# Mutating an antibody against a Clostridium botulinum HTH protein

The target is a Crp-type helix-turn-helix (HTH) domain-containing protein from Clostridium botulinum, or possibly one domain of it.

Target sequence: MYKRQGIYIVELNNVKKSILIDAKFILSYKLNSSEVGFIYYIVFKYYTSNLNDWIIIKFDEVSEDLGVTKGTISKWLKKLEQKNILIHEDFRSTLWKFNNNIEIYEISSR

Starting antibody Fv: VH: DVHLQESGPGLVKPSQSLSLTCYVTGYPISRRLIGTWIRQFPGNKLEWMGYIGSLGYTNYNPSLKNRISITRDTSKNQFFLKLNSVTAEDTASYYCAANLVGSKTGFQYWGQGTTLTVSS VL: QIVLTQSPAIMSASPGEKVTLTCSASSTVDDSYFYWYQQKPGSSPKLWIYSASNLASGVPARFSGSGSGTSYSLTISSLEAEDGASYFCHQYHLQLETFGGGTKLEIK

A model of the two together, with the target as the first chain:
């Protein structure tokens, strides 16, 4: 059963994972399509069991995966920080995490 | 106060690896210290090599990516540089430097540097 | 990556003179992540100015920093003999850091 607002990681029969980004979450944070796609990428790539931990975002790797410039990645990250969705450890750091108020749920369908 | 000091072999033969140690006193490297390696070539040009963060994650200069490894030992309060397949172009003075997480001051702490010569 | 260019490589001036050192960037730099270091012969670099205009602890008030975008400068309002050193600019951009080639300031 899904809550009404947030990001959902759905495991189907322990084989596949899907990511659902709730429409009310998108509207509440005023996310554009690029920001939604980038959040999807982050959650998909770093779908460990502890989503409140620091994640490593290296601009070289993301640029290769998504075919975008490092400047674009930096702009997306700054926007998500300004919206209080992500926290950056330090300006030199490759470590980011979701802000504690961001609701991320793991749901298993059996 | 945070103090840094480098230690290393001084001379390395081509194609071998260099290994340097940064000894840190006055602050636990596991707390909020970001440890950085910087080298200075003959002719005084400075190059950022990479860093190891307070949680143990690294980031490297792409020009060194396949040759560099930065590690740490929190029990000894030390972090390390390893550079593989060295050539004469790696002859430089090597510095460890640091800043604290949240500080906007750049590299606030520096060791004295240690010179490394790559020669047959 | 951003190339920082410092010219001239060597500059001479007399005590009491106003001196301005320049650093040009190949593309726009965030002045919040722009720095100057002083290095005397035989010593390591020392943080001198951070965020383009803020003096590091212990730096004499005769020093100032300014600039934005691609053009930055360090100014010494009245040169002292102890100011003879090499000065390096430094910047952070997109998980990369670069230094300028330095300007050696010689006191006459």
């Amino acid at each position: 059963m899904y809550k009404r607002q947030g990001i959902y990681i759905v495991e189907l029969n322990n084989v596949k994972k899907s990511i659902l980004i709730d429409a009310k979450f998108i509207l509440s944070y005023k996310l554009n399509s690029s920001e939604v796609g980038f959040i999807y990428y982050i959650v998909f790539k770093y779908y460990t069991s502890n989503l409140n931990d620091w994640i490593i975002i290296k601009f070289d790797e993301v640029s290769e995966d998504l075919g975008v410039t490092k400047g674009t990645i930096s702009k997306w990250l700054k926007k998500l920080e300004q919206k209080n969705i992500l926290i950056h450890e330090d300006f030199r750091s490759t470590l980011w995490k979701f802000n504690n108020n961001i609701e991320i749920y793991e749901i298993s369908s059996r | 106060d945070v103090h840094l000091q480098e230690s290393g072999p001084g001379l390395v033969k081509p194609s071998q690896s260099l290994s340097l140690t940064c000894y840190v006193t006055g602050y636990p490297i596991s707390r909020r210290l970001i440890g950085t390696w910087i080298r200075q070539f003959p002719g005084n040009k400075l190059e950022w090599m990479g860093y190891i963060g307070s949680l143990g994650y690294t980031n490297y200069n792409p020009s060194l990516k396949n040759r560099i490894s930065i590690t740490r030992d929190t029990s000894k309060n030390q972090f390390f540089l390893k550079l593989n397949s060295v050539t004469a172009e790696d002859t430089a003075s090597y510095y460890c430097a640091a800043n604290l997480v949240g500080s906007k001051t750049g590299f606030q702490y520096w060791g004295q540097g240690t010179t490394l010569t790559v020669s047959s | 990556q951003i190339v920082l260019t410092q010219s001239p490589a060597i500059m001479s001036a007399s005590p009491g003179e106003k001196v301005t050192l320049t650093c040009s960037a190949s593309s726009t730099v965030d002045d919040s992540y722009f720095y100057w270091y002083q290095q005397k012969p035989g010593s390591s670099p020392k943080l001198w100015i951070y965020s383009a205009s803020n003096l590091a602890s212990g730096v004499p008030a005769r020093f100032s920093g300014s600039g934005s975008g691609t053009s930055y400068s360090l100014t010494i309002s009245s040169l002292e003999a102890e100011d003879g050193a090499s000065y390096f600019c430094h910047q952070y951009h997109l998980q990369l850091e670069t230094f300028g080639g330095g300007t050696k300031l010689e006191i006459k």

The target site includes a loop from Glu89 to Thr94, where two acidic residues precede aromatic Phe91 and basic Arg92. Strands contribute Ile56, Ile57 and Leu95, while helices contribute Phe59, Asp60, Lys70 and Gly71. Numbering is sequential along each chain and follows no antibody scheme.

All structures here are computer models, and their binding effects are predicted rather than measured. Each mutant is built on the running best, initially the starting antibody, and compared with it.

## Mutant 1

The mutations are heavy-chain Ile34Tyr in CDR-H1 and Ser54Trp in CDR-H2. The isoleucine rests against target Asp90, and the serine hydrogen-bonds to target Glu89.

Of the two designs, the mutant is the better predicted binder, and it becomes the running best. Both new residues hydrogen-bond to target Glu89. The tryptophan also lies against that glutamate, and the tyrosine against target Asp90 and Ser93. Larger rings with polar groups probably cover this loop more fully, though neither mutation can be credited alone.

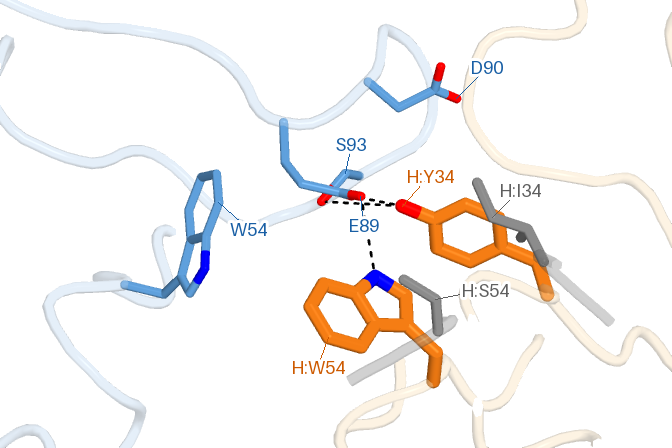
Heavy-chain Ile34Tyr and Ser54Trp, with old side chains gray, new ones orange, and target Trp54, Glu89, Asp90 and Ser93 blue. These views use one predicted model apiece and draw its polar contacts as dashes; only those that persist from model to model count as bonds in the text.

## Mutant 2

Heavy-chain Tyr57Asp in CDR-H2 accompanies light-chain Leu96Glu in CDR-L3. The tyrosine hydrogen-bonds to target Ser93 and touches target Leu95, while the light-chain leucine has no lasting contact.

The predicted annotation is affinity-enhancing, and both mutations are carried forward. The aspartate sits against target Ile56 and Leu95. The glutamate forms a salt bridge with target Lys70, and heavy-chain framework Lys65 gains another with target Asp60. Better charge pairing plausibly explains the gain.

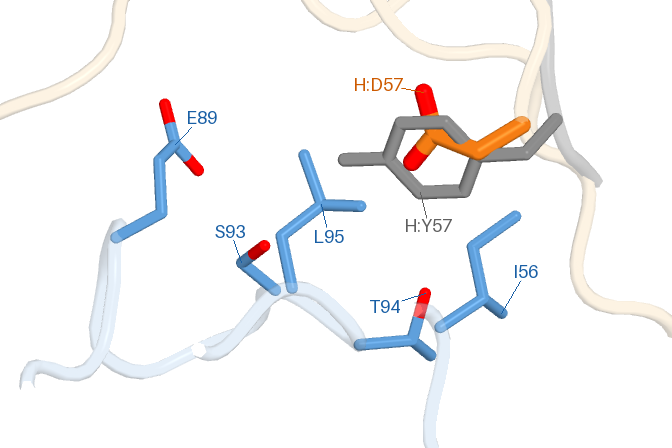
Heavy-chain Tyr57Asp with target Ile56, Ser93, Thr94 and Leu95.

## Mutant 3

Heavy-chain Tyr51Lys in CDR-H2 replaces a hydrogen-bond partner of the target Thr94 backbone. Light-chain Tyr33Leu in CDR-L1 replaces a ring touching target Phe91.

For the modelled complex, this change is affinity-neutral, so the running best stands. The lysine bonds to the backbone of target Arg92, and the leucine touches the same arginine. These contacts may offset those lost.

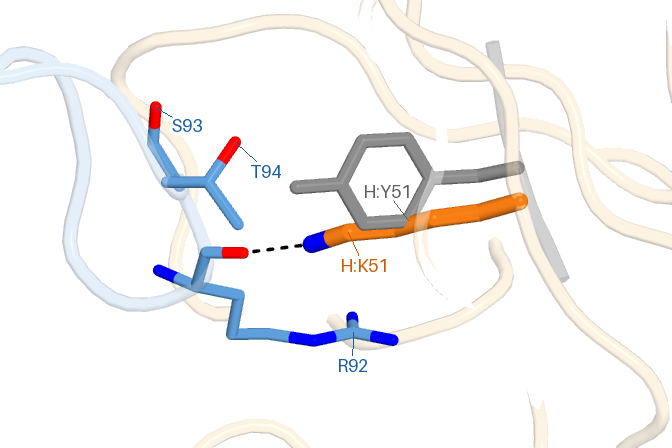
Heavy-chain Tyr51Lys with target Arg92, Ser93 and Thr94.

## Mutant 4

Heavy-chain Tyr51Asn comes with light-chain Leu94Asp in CDR-L3. The tyrosine bonds to the target Thr94 backbone, and the leucine nestles against target Phe59, Lys70 and Gly71.

Predicted recognition of the target is poorer, and the pair is dropped. The asparagine only grazes target Arg92. The aspartate gains a hydrogen bond to target Ser74 but leaves Gly71. The asparagine may be too short, or a charge beside target Phe59 may be costly to desolvate.

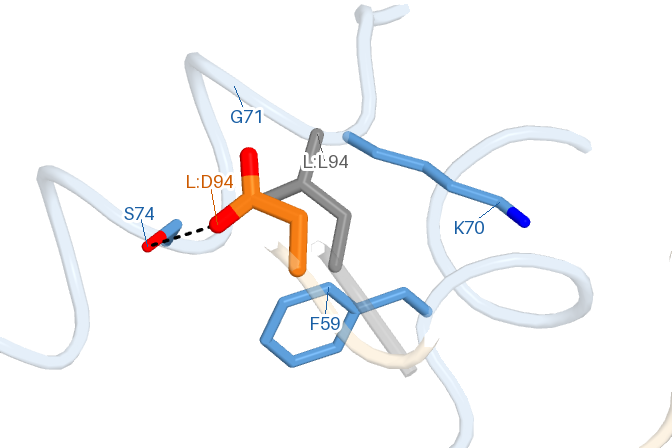
Light-chain Leu94Asp with target Phe59, Lys70, Gly71 and Ser74.

## Mutant 5

Heavy-chain Asp57Val alters a contact with target Ile56 and Leu95. Light-chain Gln95Leu replaces a CDR-L3 glutamine that hydrogen-bonds to the target backbone at Ile57 and Phe59.

Computed affinity decreases sharply, and the mutant is discarded. The valine touches only target Ile56. The new leucine meets target Phe59 and Thr94, but its side chain cannot make the backbone bonds, a likely source of the loss.

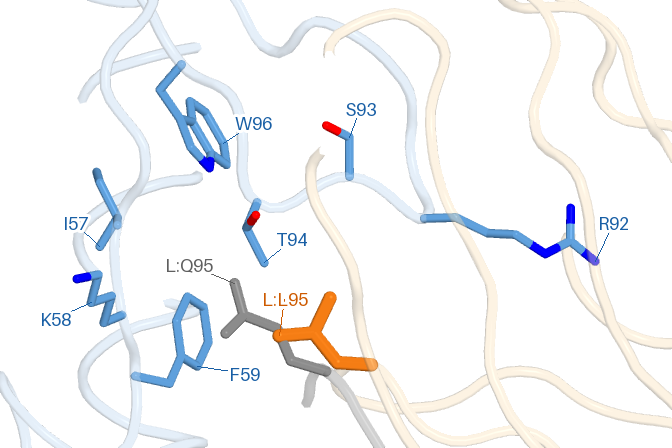
Light-chain Gln95Leu with target Ile57, Lys58, Phe59 and Thr94.

## Mutant 6

Heavy-chain Gly102Lys in CDR-H3 joins light-chain Leu94Tyr. The glycine's backbone bonds to target Asp90, and the leucine covers target Phe59, Lys70 and Gly71.

With these mutations, the complex is expected to hold about as before, and neither is kept. The backbone bond survives, as it needs no particular side chain. The tyrosine retains the leucine's contacts and adds target Ser74, suggesting room for a ring.

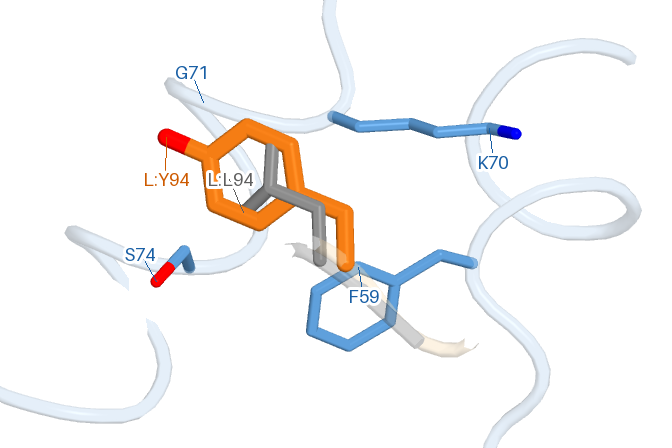
Light-chain Leu94Tyr with target Phe59, Lys70, Gly71 and Ser74.

## Mutant 7

Heavy-chain Gly102Glu changes the same partner of target Asp90. Light-chain Tyr35Asn removes a CDR-L1 ring that brushes target Phe91 and Arg92.

Neither this mutant nor the running best is predicted to bind clearly better, so the latter stays. The asparagine has no stable contact, and the glutamate keeps the backbone bond. Tolerance of either charge suggests that heavy-chain position 102 works through its main chain.

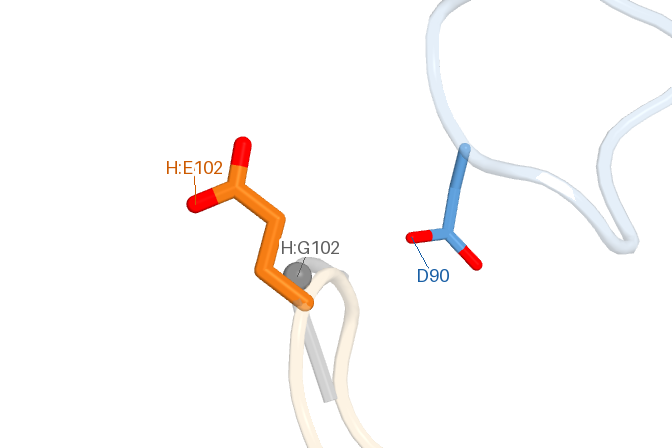
Heavy-chain Gly102Glu with target Asp90.

## Mutant 8

Heavy-chain Ser103Phe in CDR-H3 is paired with light-chain Gln95Arg. The serine skims target Asp90 and Phe91, while the glutamine bonds to the target backbone at Ile57 and Phe59.

The prediction is strongly affinity-reducing, and the pair is rejected. The mutant cannot be placed on the target with confidence, so its contacts are unknown. Losing the glutamine's bonds or crowding the interface could be responsible.

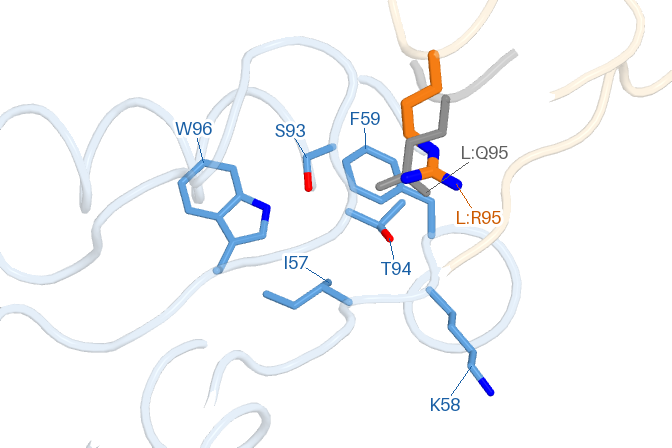
Light-chain Gln95Arg with target Ile57, Lys58 and Phe59.

## Mutant 9

Heavy-chain Asn99Ala shortens a CDR-H3 residue in marginal contact with target Asp90 and Arg92.

In the modelled complex this change is affinity-enhancing, and it joins the running best. The alanine itself hardly meets target Arg92. Heavy-chain Tyr34, however, trades its hydrogen bonds to target Glu89 and Ser93 for bonds to Asp90 and the Ser93 backbone, and now leans on target Arg92. The benefit may be indirect, with the smaller residue letting the tyrosine resettle.

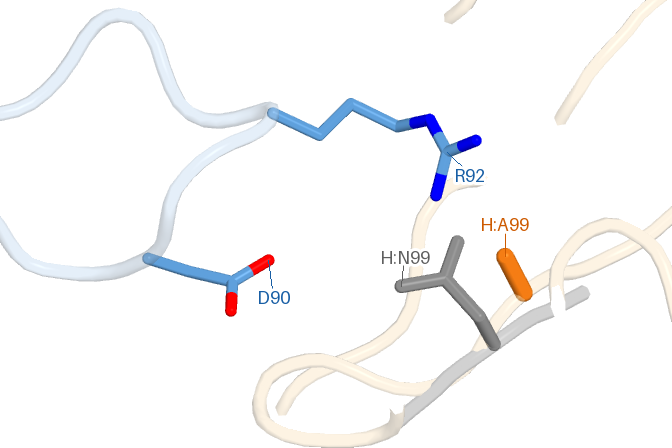
Heavy-chain Asn99Ala with target Asp90 and Arg92.

## Mutant 10

Light-chain Ser32Lys changes a CDR-L1 residue with no persistent target contact.

Predicted recognition is intact but no better, so the serine stays. The lysine finds no partner either, and probably remains in solvent.

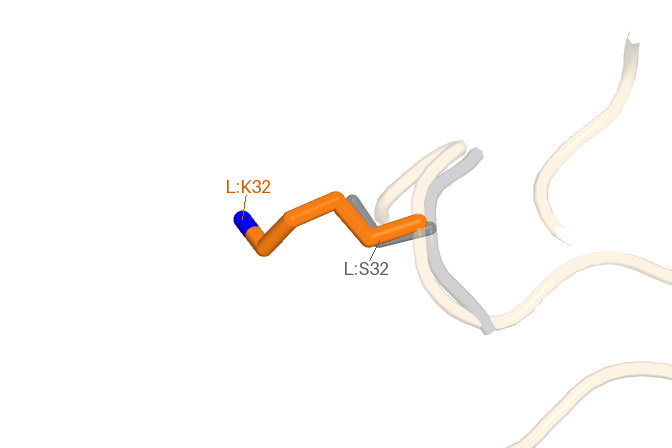
Light-chain Ser32Lys, with no target residue near enough to draw.

## Mutant 11

Light-chain Tyr35Met replaces the ring at the fringe of target Phe91 and Arg92.

Computed affinity is maintained, and the running best is unchanged. The methionine just brushes target Arg92. Together with mutant 7, this suggests that the position contributes little.

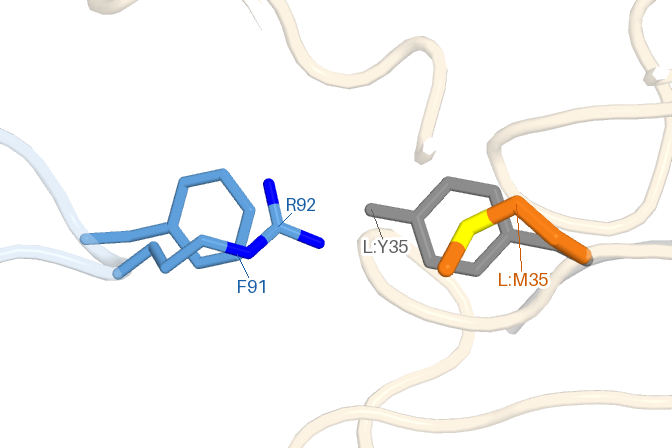
Light-chain Tyr35Met with target Phe91 and Arg92.

## Mutant 12

Heavy-chain Asp57Lys accompanies light-chain Leu94Glu. The aspartate touches target Ile56 and Leu95 and now hydrogen-bonds to Thr94. The light-chain leucine covers target Phe59, Lys70 and Gly71.

Owing to this pair, the complex is predicted to weaken, and neither mutation is kept. The lysine retains only target Ile56, and heavy-chain Thr58 loses a hydrogen bond to target Lys58. The glutamate bonds to the target Gly71 backbone but, as in mutant 4, puts a charge beside Phe59. Either mutation could be responsible.

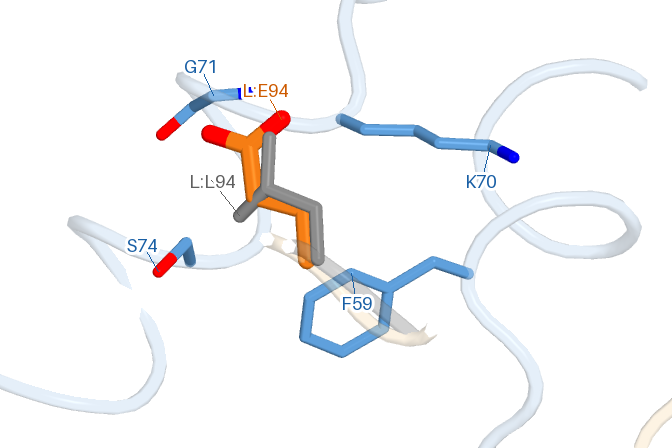
Light-chain Leu94Glu with target Phe59, Lys70, Gly71 and Ser74.

## Mutant 13

The mutations are heavy-chain Arg32Asn in CDR-H1 and Val101Ile in CDR-H3. The arginine forms a salt bridge with target Glu89, and the valine touches target Glu89 and Asp90.

Neither design is the clear predicted winner, so the running best remains. The isoleucine preserves the valine's contacts, while the salt bridge disappears. That bridge may be worth little, as is common for exposed ion pairs.

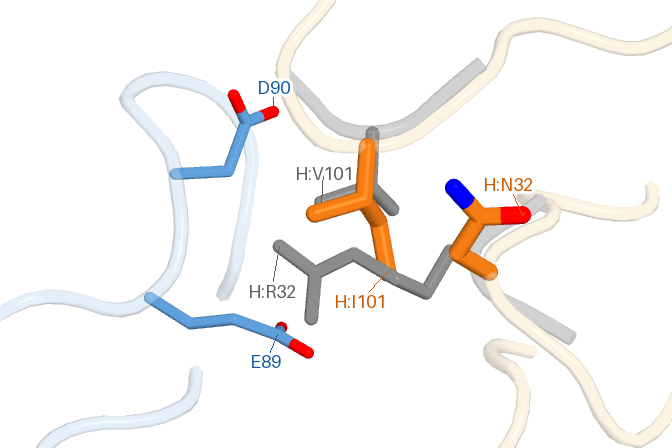
Heavy-chain Val101Ile and Arg32Asn with target Glu89 and Asp90.

## Mutant 14

Light-chain Tyr33Ile and Gln95Ala replace, respectively, a ring on target Phe91 and the amide bonded to the target backbone at Ile57 and Phe59.

The predicted annotation is affinity-reducing, and the pair is set aside. The isoleucine still meets target Phe91, but the alanine makes no steady contact, and light-chain Leu94 slips off target Gly71. The missing backbone bonds are again the likelier cause.

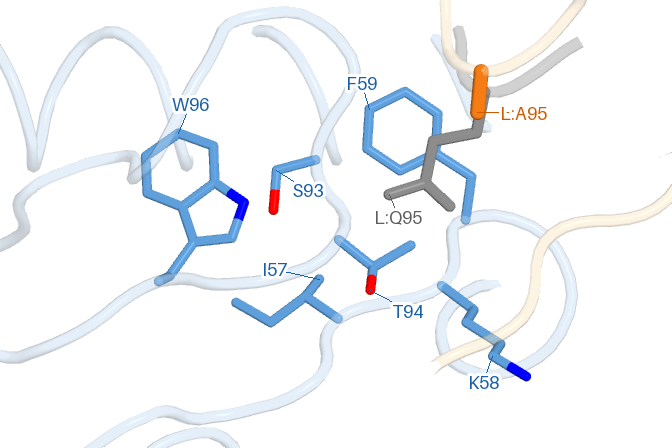
Light-chain Gln95Ala with target Ile57, Lys58 and Phe59.

## Mutant 15

Heavy-chain Phe107Ile in CDR-H3 and light-chain Tyr92Lys in CDR-L3 replace two rings lying against target Arg92. The tyrosine also touches target Phe91 and bonds to its backbone.

For the modelled complex, the change is strongly affinity-reducing and is not adopted. The lysine keeps the tyrosine's contacts, but the isoleucine loses hold, and heavy-chain Tyr34 gives up the bonds gained in mutant 9. Target Arg92 probably prefers aromatic neighbours to another positive charge.

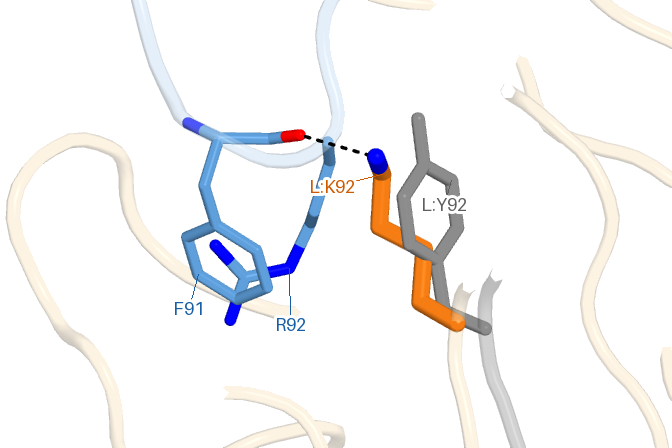
Light-chain Tyr92Lys with target Phe91 and Arg92.

## Mutant 16

Heavy-chain Leu55Met in CDR-H2 alters a contact with target Leu95. Light-chain Glu97Lys in CDR-L3 reverses a charge paired with target Arg92.

Predicted recognition is poorer, and the running best is retained. The methionine keeps its contact and adds target Leu51, while the lysine scarcely reaches target Arg92. Exchanging a salt bridge for like charges is the probable cost.

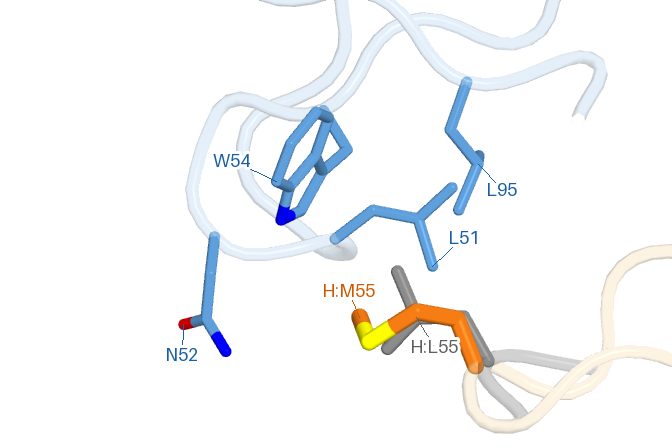
Heavy-chain Leu55Met with target Leu51, Asn52, Trp54 and Leu95.

## What this target wants from a binder

The overall best is mutant 9, predicted to bind far better than the starting antibody. It carries heavy-chain Ile34Tyr, Ser54Trp, Tyr57Asp and Asn99Ala, plus light-chain Leu96Glu.

Final sequence: VH: DVHLQESGPGLVKPSQSLSLTCYVTGYPISRRLYGTWIRQFPGNKLEWMGYIGWLGDTNYNPSLKNRISITRDTSKNQFFLKLNSVTAEDTASYYCAAALVGSKTGFQYWGQGTTLTVSS VL: QIVLTQSPAIMSASPGEKVTLTCSASSTVDDSYFYWYQQKPGSSPKLWIYSASNLASGVPARFSGSGSGTSYSLTISSLEAEDGASYFCHQYHLQEETFGGGTKLEIK

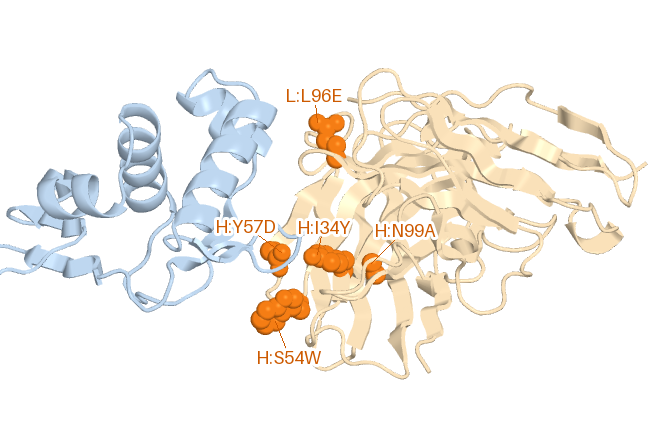
The final complex, with the target pale blue, the binder pale orange and side chains that differ from the start as orange spheres.

Because most mutations come in pairs, preferences at single positions are largely inferred. Along the target's Glu89 to Thr94 loop, the predictions favor hydrogen-bonding aromatics at heavy-chain 34 and 54, with a small residue at heavy-chain 99. Around target Arg92, they favor the rings of heavy-chain Phe107 and light-chain Tyr92, and the charge of light-chain Glu97.

Across the strands and helices, they favor light-chain Gln95 for bonding to the target backbone, a large uncharged residue at light-chain 94, and acids at light-chain 96 and heavy-chain 57. Light-chain 32 and 35 and heavy-chain 102 appear tolerant of change.

The predictions argue against replacing light-chain Gln95, putting an acid at light-chain 94, or exchanging light-chain Tyr92 or Glu97 for a positive charge beside target Arg92.